Q: The target is an acylphosphatase from Marinilabiliaceae, with this sequence: MQRVKVLVDGRVQGVGYRYFVNNEATRYGIKGYVKNLPGGQVEIDAEGEIGQLREFLESCYQGPPMSRVDQFHRKQVTPYGYTRFRILHHEDL

The starting design is a helical minibinder of 90 residues: SLDPEQIEDLLKFLDELADDFLKDIKKEKGKKNRKLYESVKGAVERFKKKARREPEKVKSYADRVFKLMQIFYRSKSESIVRAFLKFLKR

This is the structural model for those sequences.
Amino acid sequence: MQRVKVLVDGRVQGVGYRYFVNNEATRYGIKGYVKNLPGGQVEIDAEGEIGQLREFLESCYQGPPMSRVDQFHRKQVTPYGYTRFRILHHEDL
Amino acid sequence: SLDPEQIEDLLKFLDELADDFLKDIKKEKGKKNRKLYESVKGAVERFKKKARREPEKVKSYADRVFKLMQIFYRSKSESIVRAFLKFLKR
């Protein structure tokens, strides 16, 4: 189990990016969350097996056709123990 | 399988996604695309309503909105989007 937090910059809000990330998380067995941040960024917190997590992150870097990922800042962090993957709203912490 | 919190997340997200999509296509359309905009709007609003009535199927309706967005942005072809809208009515 590894955990990576990502800060995504670009045309990534209002274009279905969070939904794309959620579908990819289901596909690769990733737990955690995705949410929009104030100012137009997207935050991803992803936890899973190293090989599956790598594939997930590569897919999120590419994004759906209507998005444009300009920056993809990742940081490995200590596993938390997420049991599901959620799309969070900006008011959820 | 989705739990109740994930269902609620997707219902709220579907509303936000649909509203953002409709705003975006409204700003980008010319007069010649008015009928296409109204058709897309009708389909999106129908899926939102169905998801509220059948929340356990929210993923299916969200998938349909997301696929419609992908086709709309990729093709820019009115005929392709209309064909997909007819498919979704089935």

Where does it sit on the target?

A: Its first and third helices cover the target's Tyr19 and the loops around Gly16 and Met66. The first helix also meets the target's Arg18, Arg84 and Arg86. All structures here are predicted, and all changes in binding are computed rather than measured. Each mutant is compared with the reference, the best design so far.

Q: What happens with D9Y and A62I?

A: Binder Asp9 forms a salt bridge with target Arg86 and touches Ile87, while binder Ala62 rests on target Tyr19. Predicted affinity decreases, so the starting design remains the reference. The mutant cannot be placed reliably, but losing the charge pair or crowding Tyr19 could be responsible.

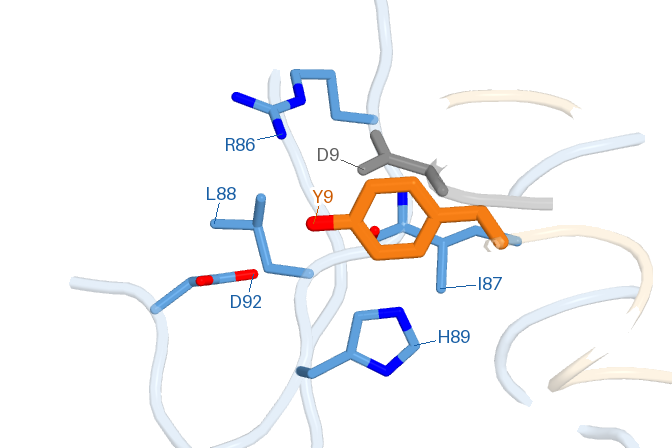
D9Y is overlaid on the earlier pose, with the old side chain gray, the new one orange, and target residues including Arg86 and Ile87 blue. In every panel, a dashed line is a polar contact in that particular model; only those that persist from model to model count as bonds in the text.

Q: What about D9S, F13Y and E16Q?

A: Binder Asp9 pairs with target Arg86, and binder Phe13 lies against target Gly16, Arg18 and Tyr19. Binder Glu16 pairs with target Arg18 and hydrogen-bonds to His89. This mutant underperforms in silico and is dropped. Its binding geometry is uncertain, though neutralizing two acids probably lessens attraction to the arginines.

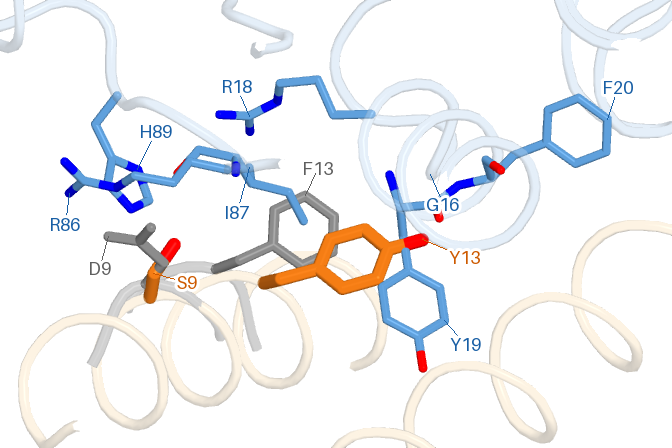
F13Y and D9S are overlaid on the earlier pose beside target Arg18, Tyr19 and Arg86.

Q: And E5A, K12A and F13S?

A: Binder Glu5, Lys12 and Phe13 meet target Arg84, His89 and the Tyr19 patch, respectively. The substitutions are expected to reduce affinity and are not kept. No dependable complex emerges; the shorter, neutral side chains may give up both charge pairing and packing.

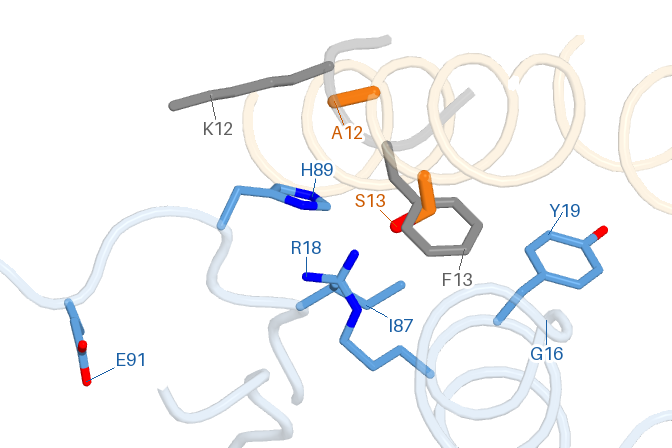
F13S and K12A appear with target Arg18, Tyr19 and His89.

Q: How does K12D with R82K fare?

A: Binder Lys12 touches target His89, while binder Arg82, in the fourth helix, has no lasting target contact. The result is a predicted loss, leaving the reference unchanged. The new contacts are unknown, but an aspartate might be repelled by nearby target Glu91.

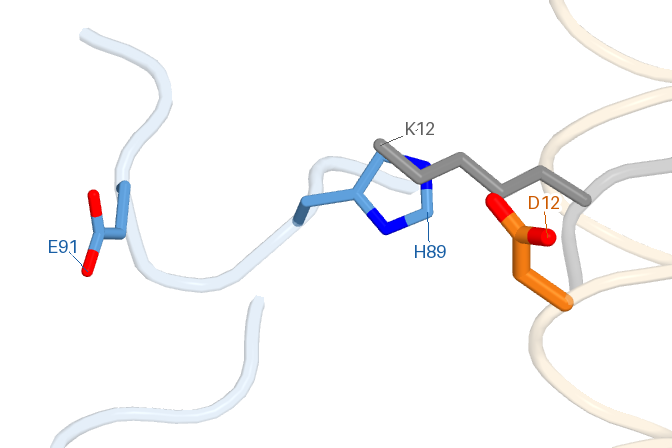
K12D is shown beside target His89 and Glu91.

Q: What do F13E and Y73A do?

A: Binder Phe13 lies against target Gly16, Arg18 and Tyr19, and binder Tyr73 against target Met66. Predicted affinity increases greatly, and this mutant becomes the reference.

Binder Glu13 packs against target Arg18, Tyr19 and Ile87, forms a salt bridge with Arg18 and hydrogen-bonds to His89. Binder Ala73 still touches Met66. Elsewhere, binder Asp3, Asp9 and Leu17 gain packing against target Arg84, Arg86 and Tyr19, respectively, while hydrogen bonds from binder Glu16 to target His89 and binder Lys59 to target Asn23 disappear. Glutamate plausibly suits this spot because its carbon stem packs while its tip complements the arginine, although neither substitution is assessed alone.

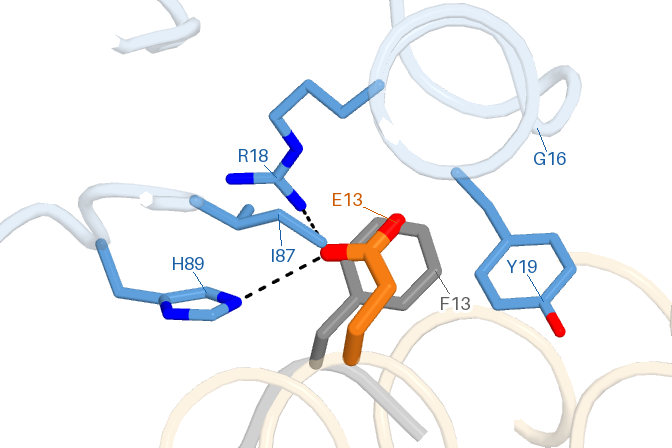
F13E is shown among target Arg18, Tyr19, Ile87 and His89.

Q: What about F47Y, F66W and A73P?

A: Binder Phe47 has no persistent target contact. Binder Phe66 nestles among target Gly16, Tyr19, Phe20, Pro64 and Met66, and binder Ala73 also touches Met66. The combination is predicted to weaken binding sharply and is discarded.

Binder Trp66 hydrogen-bonds to the Gly16 backbone, but both it and binder Met69 lose contact with Met66. Binder Pro73 still touches Met66, and Tyr47 stays off the interface. Proline may distort the third helix, and the larger ring may fit less well.

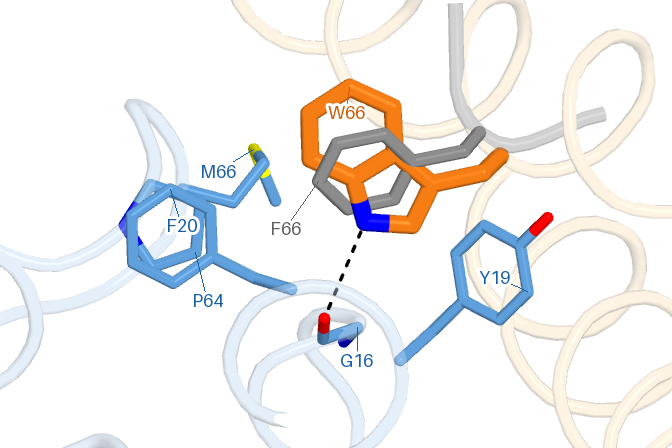
F66W is shown among target Gly16, Tyr19, Phe20, Pro64 and Met66.

Q: How do E13R, D20L and K59R compare?

A: Binder Glu13 pairs with target Arg18, binder Asp20 touches target Gly14, and binder Lys59 has a backbone hydrogen bond to target Tyr19. There is a large predicted loss, so the reference stands. The mutant's placement is unresolved, but an arginine facing Arg18 would likely turn attraction into repulsion.

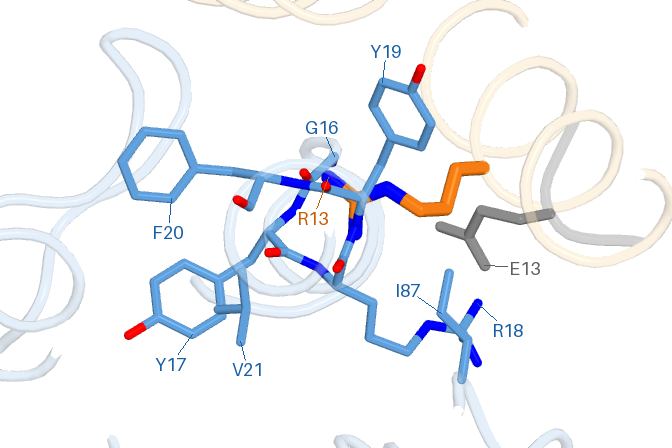
E13R is overlaid on the earlier pose near target Arg18, Tyr19 and Ile87.

Q: And E13Y with L17F?

A: Binder Glu13 engages target Arg18 and His89, and binder Leu17 leans on target Tyr19. The pair is expected to reduce affinity greatly and is set aside. Without a trustworthy structure, the lost salt bridge and crowding by two rings are only possible explanations.

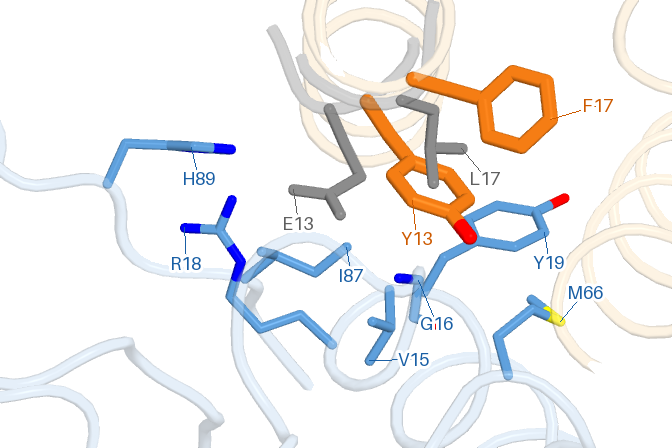
E13Y and L17F are overlaid on the earlier pose near target Arg18, Tyr19 and His89.

Q: What happens with D3Y, D9Y and A62I?

A: Binder Asp3 and Asp9 pair with target Arg84 and Arg86, and binder Ala62 touches target Tyr19. Predicted affinity decreases steeply, and none is kept. The arrangement is uncertain, but tyrosines probably cannot replace the acids' attraction to these arginines.

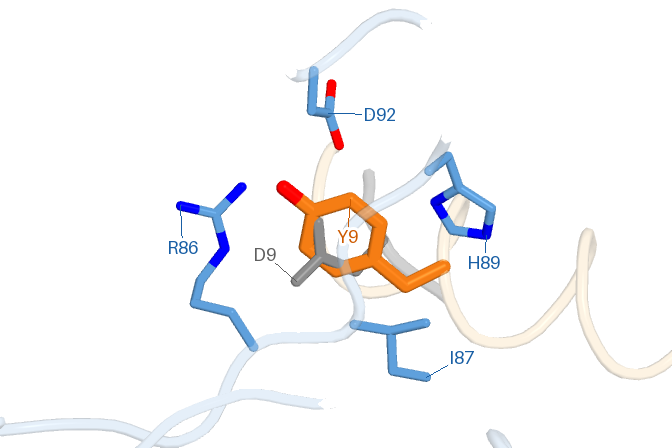
D9Y is overlaid on the earlier pose beside target Arg86, Ile87, His89 and Asp92.

Q: What about D3R, Q6L and F66W?

A: Binder Asp3 pairs with target Arg84, binder Gln6 hydrogen-bonds to the backbone of target Phe85, and binder Phe66 sits against target Tyr19 and Phe20. The mutant underperforms badly in silico and is dropped. It has no clear binding mode. Charge reversal, leucine's inability to make that hydrogen bond and tryptophan's bulk could each contribute.

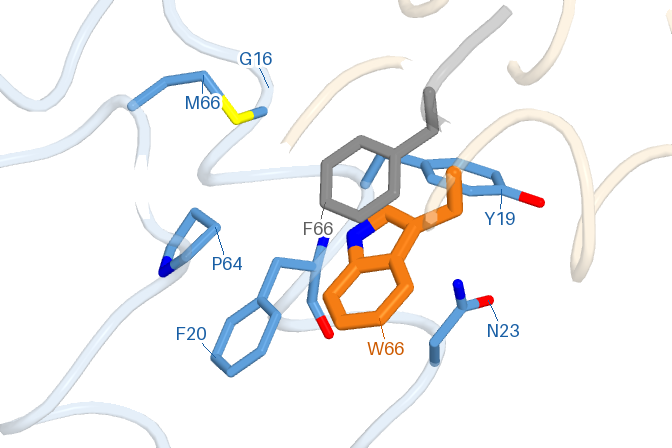
F66W is overlaid on the earlier pose among target Tyr19, Phe20, Pro64 and Met66.

Q: How do E16T, A62Q and D63L fare?

A: Binder Glu16 pairs with target Arg18. Binder Ala62 touches target Tyr19, to which binder Asp63 hydrogen-bonds. These substitutions are predicted to weaken binding greatly, so the reference holds. New contacts cannot be assigned, but removing both acids may deprive Arg18 and Tyr19 of polar partners.

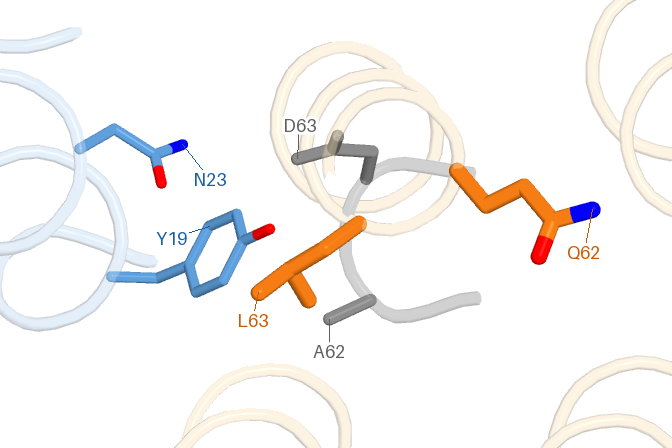
D63L and A62Q are overlaid on the earlier pose near target Tyr19 and Asn23.

Q: And V58A, L68Y and K89E?

A: Binder Val58 and Leu68, in the third helix, and Lys89, in the fourth, make no sustained target contact. A large predicted loss follows, and the mutant is discarded.

The new side chains also stay off the target, but other contacts shift. Binder Glu5 loses a salt bridge with target Arg86, and binder Leu17 and Lys59 trade contacts with target Tyr19 for Gly16 and Asn23. Altered packing within the binder might be responsible, though the contacts do not settle it.

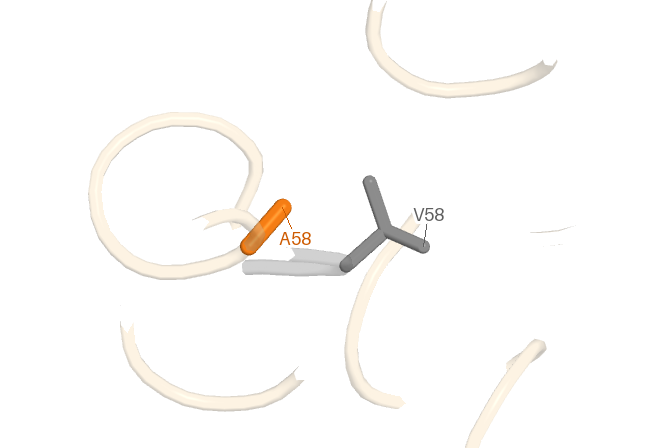
V58A is shown with no target residue close enough to draw.

Q: What do K29L and M69Y do?

A: Binder Lys29 lies in a loop with no stable target contact, and binder Met69 touches target Val15 and Met66. Predicted affinity is essentially unchanged, and the reference stays. Binder Tyr69 keeps the same partners and Leu29 gains none, suggesting that position 69 has room for another large side chain.

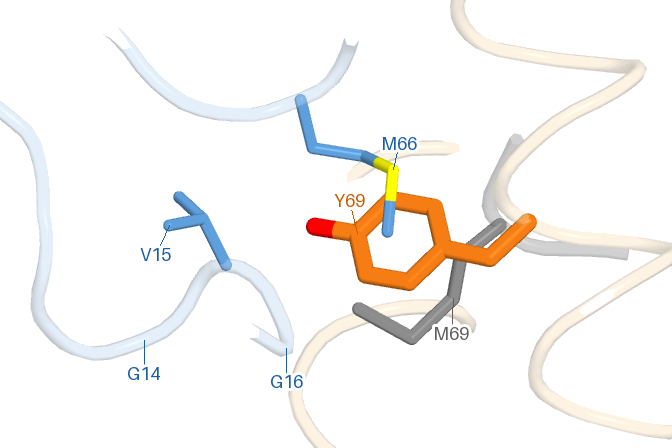
M69Y is shown beside target Val15 and Met66.

Q: What about Q6F with F66A?

A: Binder Gln6 bonds to the backbone of target Phe85, and binder Phe66 covers the patch around target Tyr19, Phe20 and Pro64. Predicted affinity decreases sharply, so neither is kept. The complex is poorly defined, but phenylalanine cannot supply the hydrogen bond, and alanine probably leaves a gap.

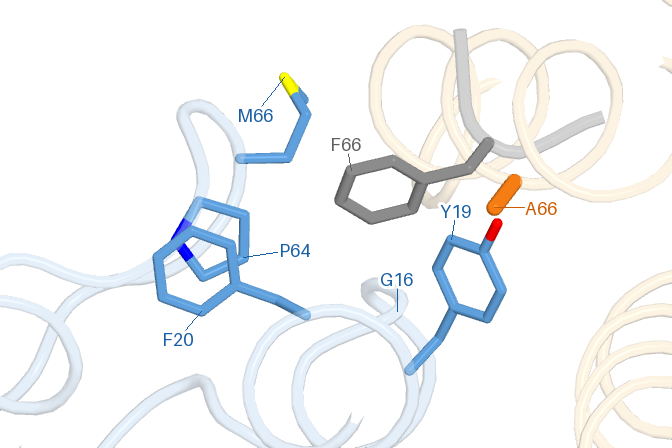
F66A is shown among target Gly16, Tyr19, Phe20, Pro64 and Met66.

Q: How do D24E, S39K and V40A compare?

A: Binder Asp24 only grazes target Gly14, while binder Ser39 and Val40, in the second helix, have no regular target contact. This mutant is expected to enhance affinity and becomes the reference.

Binder Glu24 forms a salt bridge with target Arg11 and touches Met66, although the positive binder Lys27 now also lies near Arg11. Binder Lys39 and Ala40 remain off the interface. Glutamate's extra reach is a plausible explanation, but the other two substitutions may contribute.

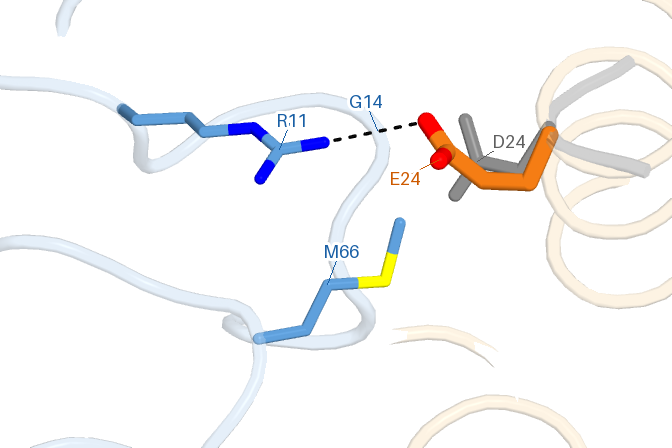
D24E is shown with target Arg11, Gly14 and Met66.

Q: What happens with E5W, D9A and R74E?

A: Binder Glu5 pairs with target Arg84 and Arg86. Binder Asp9 pairs with Arg86 and bonds to the backbone of target Ile87, while binder Arg74 touches target Pro65. The mutant underperforms in silico and is not kept.

Binder Trp5 rests on Arg86, Glu74 still meets Pro65, and Ala9 merely brushes target His89. Binder Gln6 also loses its bond to target Phe85. Packing apparently fails to make up for the missing polar contacts.

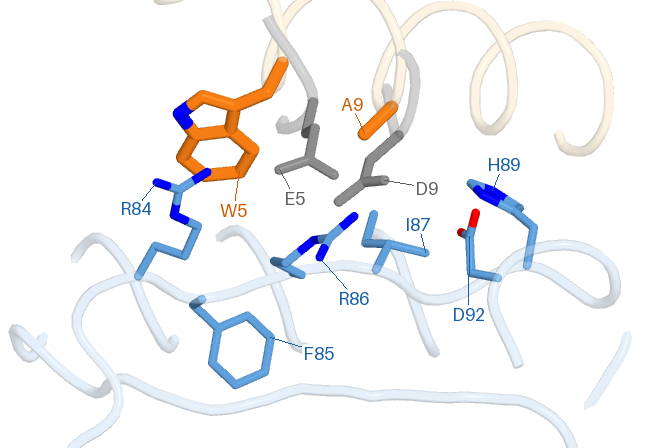
E5W and D9A appear with target Arg84, Arg86, Ile87 and His89.

Q: Which design is best overall?

A: The one carrying F13E, D24E, S39K, V40A and Y73A, which far outperforms the start in silico and has a confidently predicted interface: SLDPEQIEDLLKELDELADDFLKEIKKEKGKKNRKLYEKAKGAVERFKKKARREPEKVKSYADRVFKLMQIFARSKSESIVRAFLKFLKR

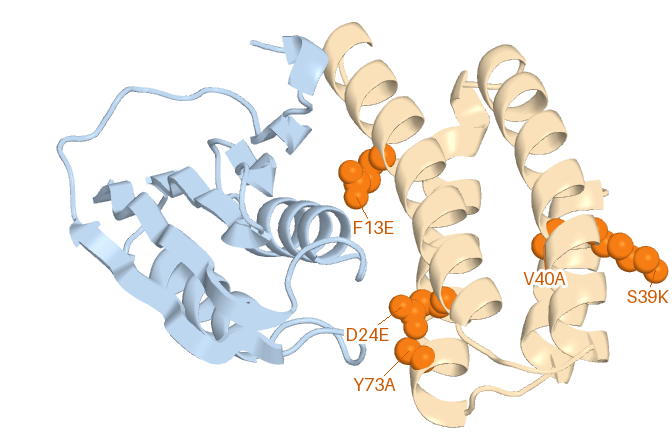
The final complex shows the target in pale blue and the binder in pale orange, with side chains that differ from the start as orange spheres.

Q: What does this target want from a binder?

A: The predictions favor acids in and just before the first helix. Binder Asp3, Glu5 and Asp9 face target Arg84 and Arg86, binder Glu13 and Glu16 face target Arg18, and binder Glu24 reaches target Arg11. Binder Gln6 and Asp63 add hydrogen bonds to target Phe85 and Tyr19.

They also favor closely fitted nonpolar side chains, with binder Leu10, Leu17, Ala62 and Phe66 around target Tyr19, and binder Met69 and Ala73 against target Met66. Tyrosine appears tolerated at binder position 69.

They argue against neutralizing or reversing those acids, resizing binder Phe66, enlarging Ala62 or putting proline in the third helix, and they suggest that positions off the interface can matter too. Because every mutant combines substitutions, these preferences remain inferences.